Scientist: The target is the pectin degradation protein KdgF, from Bacillota.

Target sequence: MVIKENDAKVTVLSDLVTRTLMVHNDKMMMIRFDFKKGGIGDPHSHEIHDQVGYILSGKFELTCGGKTTIVETGDSYLANPGVVHGVVALEDGAILDVFTPIRDEFIV

Starting minibinder: QARYRTLEGVRRLLQEAYEEALRTGAAAADMSNFVFVASFRLAEEEKRQDVVDIYRAFLAKHGIEMTDNVRESFDRLEARVNQ

Predicted starting complex, target first:
């Protein structure tokens, strides 16, 4: 499966944050989040999902499991099931997230 | 969004994070820590001590103890109020 960026479905989450549905099958899902400076990825945990993230661009303050870290282009993170995590965009930027199993609520 | 930038918004966000933690079983210390970190980063410099004070009062009100990770983050940010 290939999804061209122009064909990917975009969901506006706020004035400062969008979510784009990239490729997925019945087991794994790729999501891109685009942020303006000051954009918030609100804190949450996933009871059953593993989530990895990759910083495509920009600079974020990542809170993961209570630990706060500055992450930049090229950095990655892992949130195990049940781990509370969230981000603050310190610059305009983007994060690529992969979930397994898939987040059904993100399919549009 | 704008709620992280005002003191009243911070108070409401802390309460919402606590209620969400109770509903879902998520760690209240970790949920409230994110609200503090985000609010501190987005606050105007002269409001940072007020954000710290609101956060401490919230933790005391609900009997939330900081974990080691949360305490390390808190100490780092609080030190910046005095810089």

All structures and binding effects here come from computation, and none is an experimental measurement.

What happens with V37->L, R41->M and S73->T in the binder?

Colleague: Predicted affinity falls sharply. In the starting design, our baseline, V37 and R41 lie against the target's E61, R41 forms a salt bridge with it, and S73 hydrogen-bonds to the target's T68. Methionine cannot supply that charge, but the mutant has no reliable placement, so its contacts are unknown.

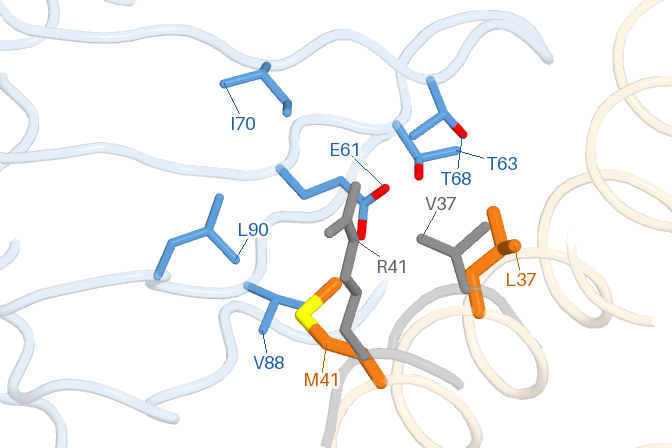
R41->M and V37->L near target E61, T63 and T68, with old side chains gray, new ones orange and target residues blue. Here and below, any dashes link polar atoms that lie close in one sampled model; the text counts only contacts that most of the models share.

Scientist: How about Y4->E, V70->I and R76->E?

Colleague: Predicted affinity falls, and the binding geometry is uncertain. Baseline Y4, in a loop, covers target I40 and hydrogen-bonds to D42, while V70 meets target G66 and R76 bonds to T68's backbone. Glutamate at position 4 might be repelled by the acidic D42.

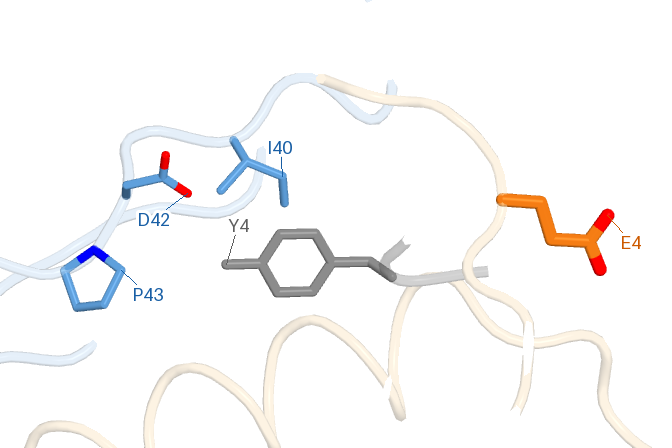
Y4->E overlaid on the baseline pose, with target I40, D42 and P43.

Scientist: And R5->S, F34->V and R41->H?

Colleague: There is a large fall in predicted affinity, with no dependable docking. R5 only grazes target G38, but F34, on helix 2, fills a largely nonpolar patch of target I40, P43, T63 and G86 through V88. Valine probably covers too little of it, and the short, mostly neutral histidine is unlikely to replace R41's salt bridge.

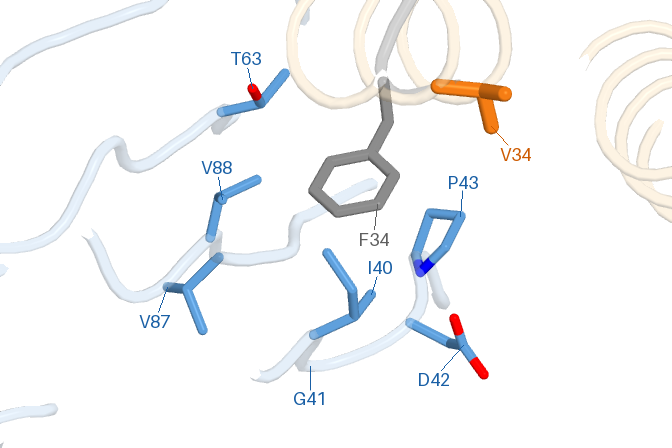
F34->V superimposed on the baseline pose, near target I40, P43, T63 and V88.

Scientist: What do F34->L, V37->I and A38->V do together in helix 2?

Colleague: Predicted affinity drops steeply, and the model cannot settle on a complex. Leucine lacks F34's flat ring, while the other swaps add bulk where V37 meets target E61 and A38 skims target I40 and V88. Shape may matter here as well as hydrophobicity.

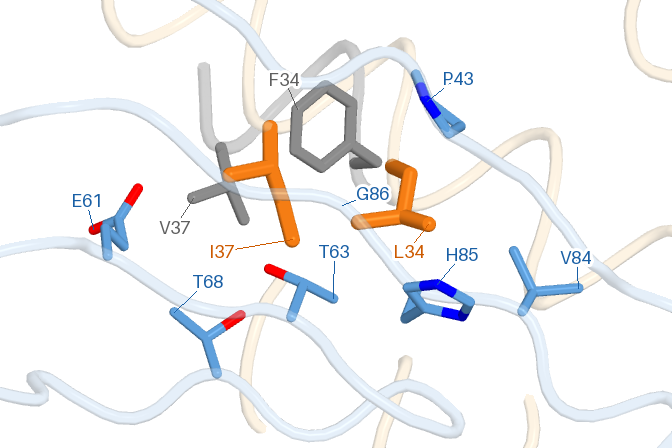
F34->L and V37->I with target P43, E61, T63 and G86.

Scientist: What about A26->W, R41->K and N69->L?

Colleague: Predicted affinity falls a long way, leaving the pose unresolved. Tryptophan is a big addition where A26 brushes target S45 and V84, and lysine keeps R41's charge with less reach. Leucine cannot make the side-chain hydrogen bond that N69 can offer the backbone of target G65. Any of these could contribute.

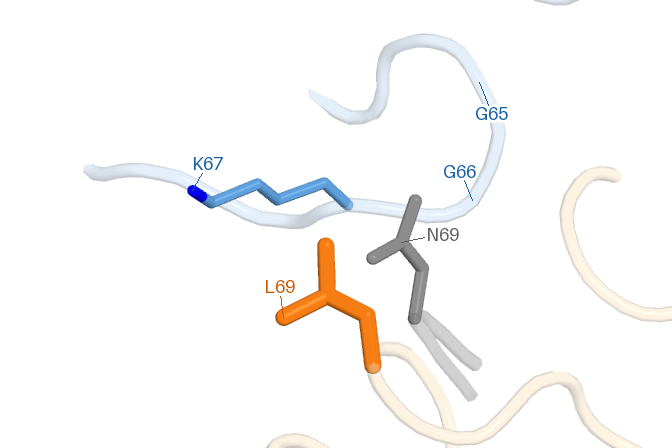
N69->L laid over the baseline pose, beside target G65, G66 and K67.

Scientist: Suppose we take V37->I, L42->I and N69->S.

Colleague: A large fall is predicted, without a trustworthy bound structure. Baseline L42 rests on target G38 and I40, and isoleucine branches closer to the backbone, which may spoil the fit. It also enlarges V37 beside target E61, while serine may be too short to follow N69 along target G65 through K67.

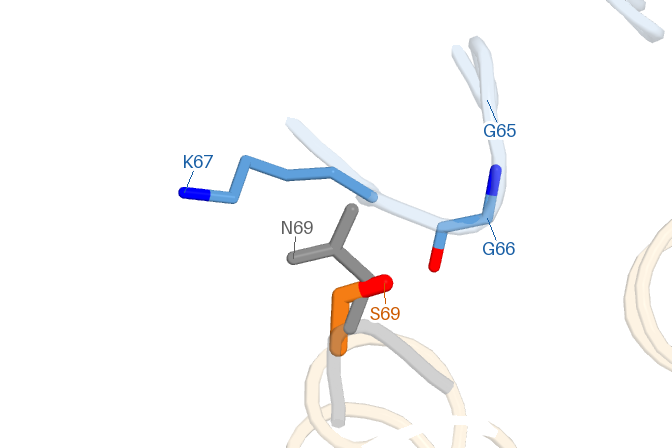
N69->S beside target G65, G66 and K67.

Scientist: How does the mutant with Y4->S, F34->Y and A38->T fare?

Colleague: Its predicted affinity falls heavily, and its position on the target is unclear. Serine removes the ring Y4 lays over target I40. The other swaps bring hydroxyls toward the nonpolar surface around I40 and V88, where burying them could be costly.

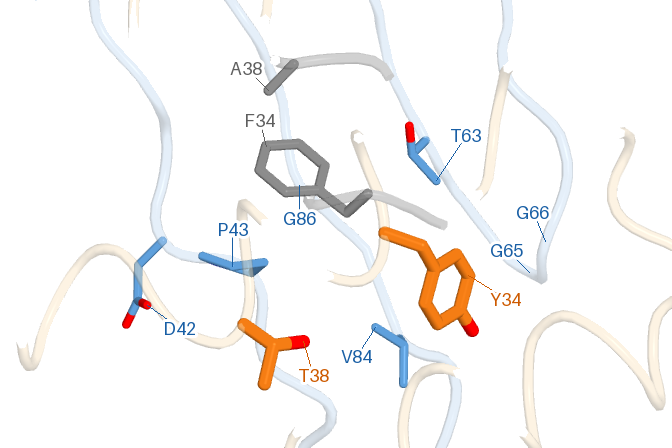
F34->Y and A38->T with target P43, T63, V84 and G86.

Scientist: What comes of A27->S, S32->V and E45->P?

Colleague: Predicted affinity rises, and this mutant becomes the baseline. The contacts don't explain why. Position 27 only brushes target V84 before and after, positions 32 and 45 make no lasting target contact, and R41 even loses some packing against target E61. An effect on the binder's own fold is possible.

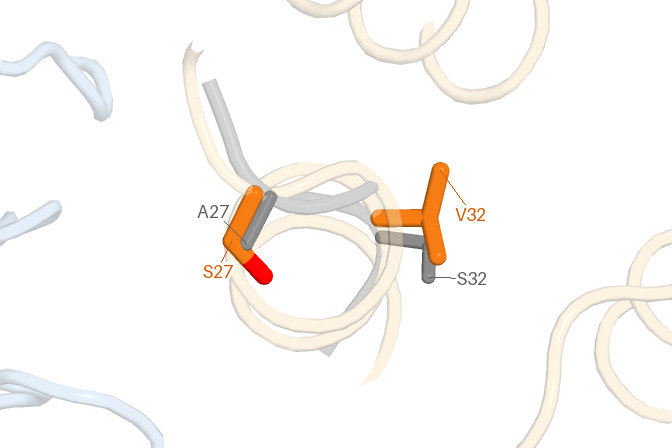
A27->S and S32->V, with no target residue near enough to draw.

Scientist: On that baseline, what about R5->E, D30->L and V37->I?

Colleague: Predicted affinity falls markedly. Position 5 loses its faint touch on target G38, L30 meets target G65 and V84 as aspartate did, and I37 only skims E61, where valine sat snugly. Binder Q1 picks up target L16, but S73 loses its bond to T68's backbone. The larger side chains may be shifting the helices.

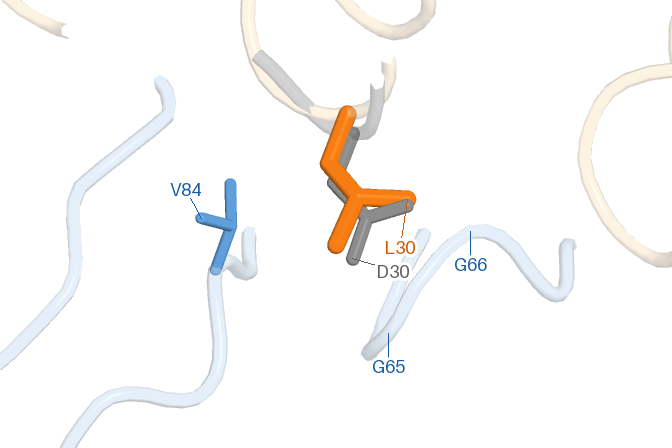
D30->L with target G65, G66 and V84.

Scientist: And T24->Y, D30->T and A38->V?

Colleague: Predicted affinity falls substantially, with no credible docked arrangement. T24 only grazes target E47, D30 sits against target G65 and V84, and A38 lies near I40 and V88. Every mutant enlarging A38 has fared badly, suggesting limited room, though each carries other swaps.

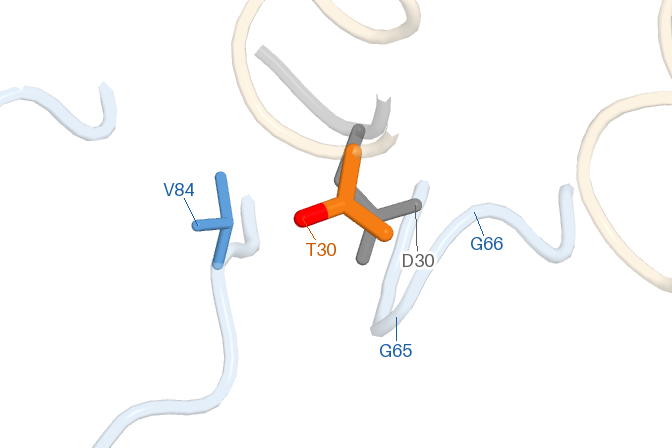
D30->T next to target G65, G66 and V84.

Scientist: What do L13->A, N33->F and E46->A give?

Colleague: A rise in predicted affinity, so all three enter the baseline. Where N33 had only light contact with target T63, G66 and T68, F33 lies firmly against them. Threonine methyl groups and an exposed glycine backbone plausibly suit a flat ring. Binder R3 also gains a salt bridge to target D42, V37 reaches T68, and R41 regains its packing against E61. Positions 13 and 46 stay off the interface, but their share of the gain can't be separated.

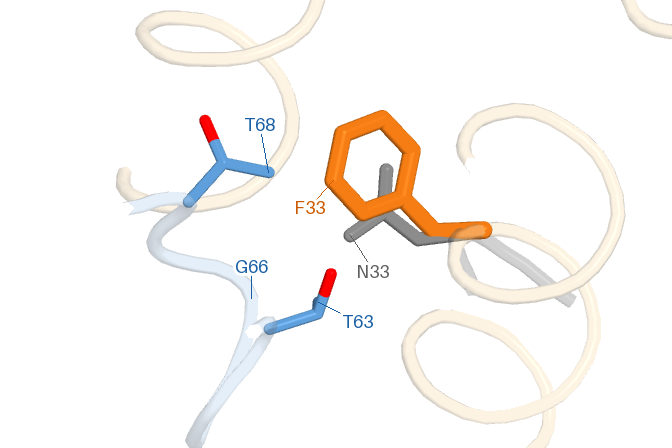
N33->F with target T63, G66 and T68.

Scientist: How do A26->M, F34->M and E72->W compare with that?

Colleague: Predicted affinity falls. M26 sits closer against target S45 and V84, but M34 gives up I40, V87 and V88 while picking up T63 and H85. W72 leans on target K67 without glutamate's salt bridge, and R3's bridge to D42 disappears. Binder A38 gains target I40 and M31 moves from P43 to H44, but the added contacts apparently don't make up for the losses.

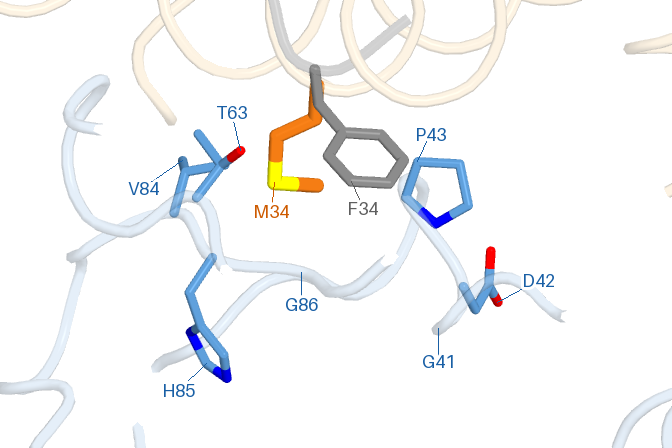
F34->M among target P43, T63, H85 and G86.

Scientist: What about V52->I, R76->A and R80->E?

Colleague: Predicted affinity holds about level, and the baseline stays. Positions 52 and 80 have no persistent target contact either way. Alanine gives up R76's hydrogen bonds to target T68, and L42 slips off target V88, so those contacts seem dispensable in this combination.

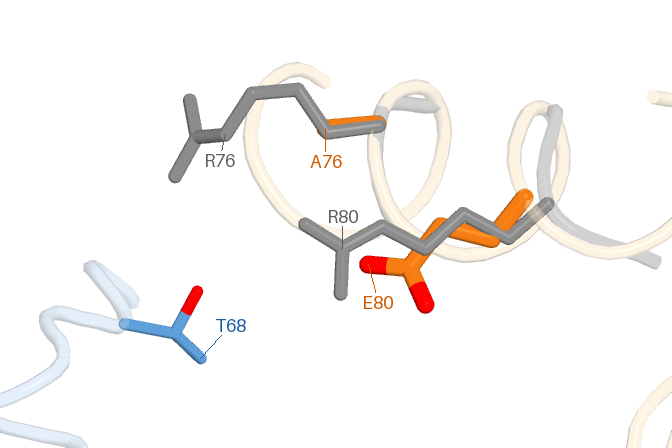
R76->A and R80->E with target T68.

Scientist: And S27->Y, V70->T and E72->Q?

Colleague: Here predicted affinity falls. Y27 still only brushes target V84. T70 gains a backbone-to-backbone hydrogen bond with target G66, while S73 loses its bond there. Neutral Q72 lets go of target K67. Both mutants that remove E72's charge do worse, which suggests its salt bridge is useful.

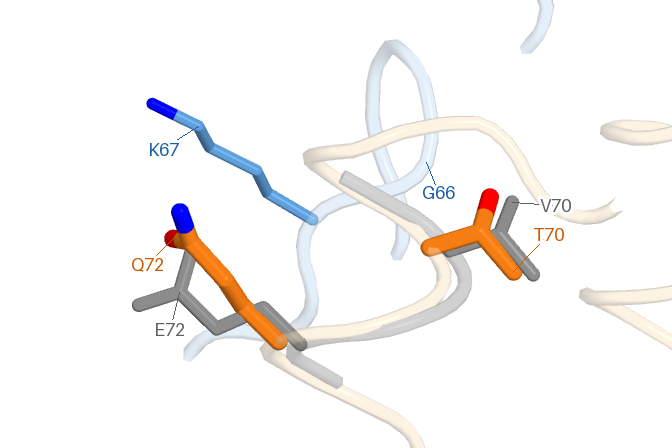
V70->T and E72->Q beside target G66 and K67.

Scientist: What happens with Q1->F, F33->E and R76->Y?

Colleague: Predicted affinity falls a great deal. F1 loses glutamine's packing and hydrogen bond with target I40, E33 only skims target T63 and G66, and Y76 leaves T68. Binder N69 trades its bond to G65 for one to T68, V37 leaves E61, and S73 loses G66. Since losing R76 was tolerated before, positions 1 and 33 are the likelier causes.

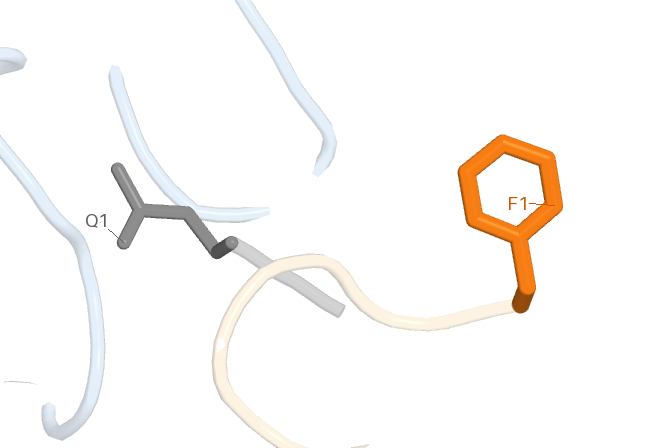
Q1->F with the old binder laid onto the new pose, and no target residue close enough to draw.

Scientist: How about A26->I, N69->K and S73->M?

Colleague: The fall in predicted affinity is large. I26 remains marginal beside target S45 and V84. K69 loses the hydrogen bond to target G65 and brings a positive charge near K67. M73 lies against K67 and T68 but forfeits serine's bonds to the G66 and T68 backbone, and R41 loosens against E61. This stretch of target backbone seems to favor short polar partners.

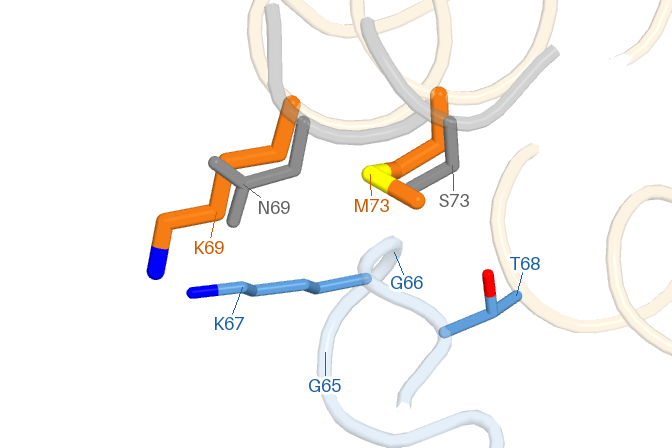
S73->M and N69->K along target G65, G66, K67 and T68.

Scientist: Which design comes out best overall?

Colleague: The one carrying L13->A, A27->S, S32->V, N33->F, E45->P and E46->A. Its predicted affinity is far above the start's, and its interface is modelled with confidence.

Final sequence: QARYRTLEGVRRALQEAYEEALRTGASAADMVFFVFVASFRLAEPAKRQDVVDIYRAFLAKHGIEMTDNVRESFDRLEARVNQ

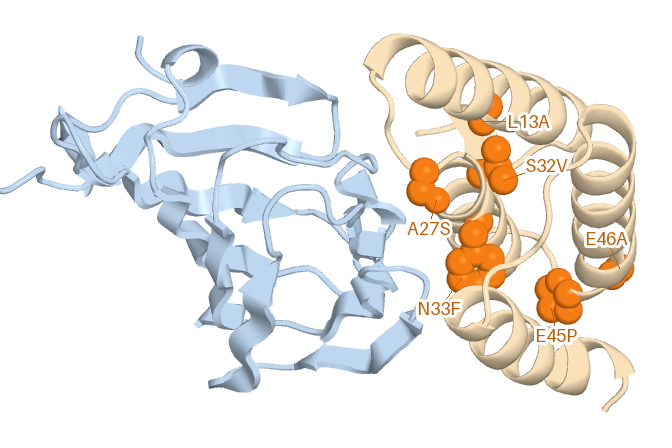
The final complex, with the target pale blue, the binder pale orange and side chains that differ from the start as orange spheres.

Scientist: So what does this target want from a binder?

Colleague: The predictions favor two phenylalanines on helix 2, with F34 over target I40, P43 and G86 through V88, and F33 over T63, G66 and T68. Around them they favor compact V37 and A38, with D30, M31 and L42 completing the packing.

They also favor complementary charges, pairing binder R41 with target E61, E72 with K67, and R3 with D42. Short polar N69 and S73 on helix 4 bond to the target backbone at G65, G66 and T68, while Q1 and Y4 hold I40 and D42. R76 appears less important.

They argue against replacing either phenylalanine, enlarging positions 37 and 38, removing those charges, or putting long or nonpolar side chains at 69 and 73. Because every swap comes in a group, each single-position preference remains an inference.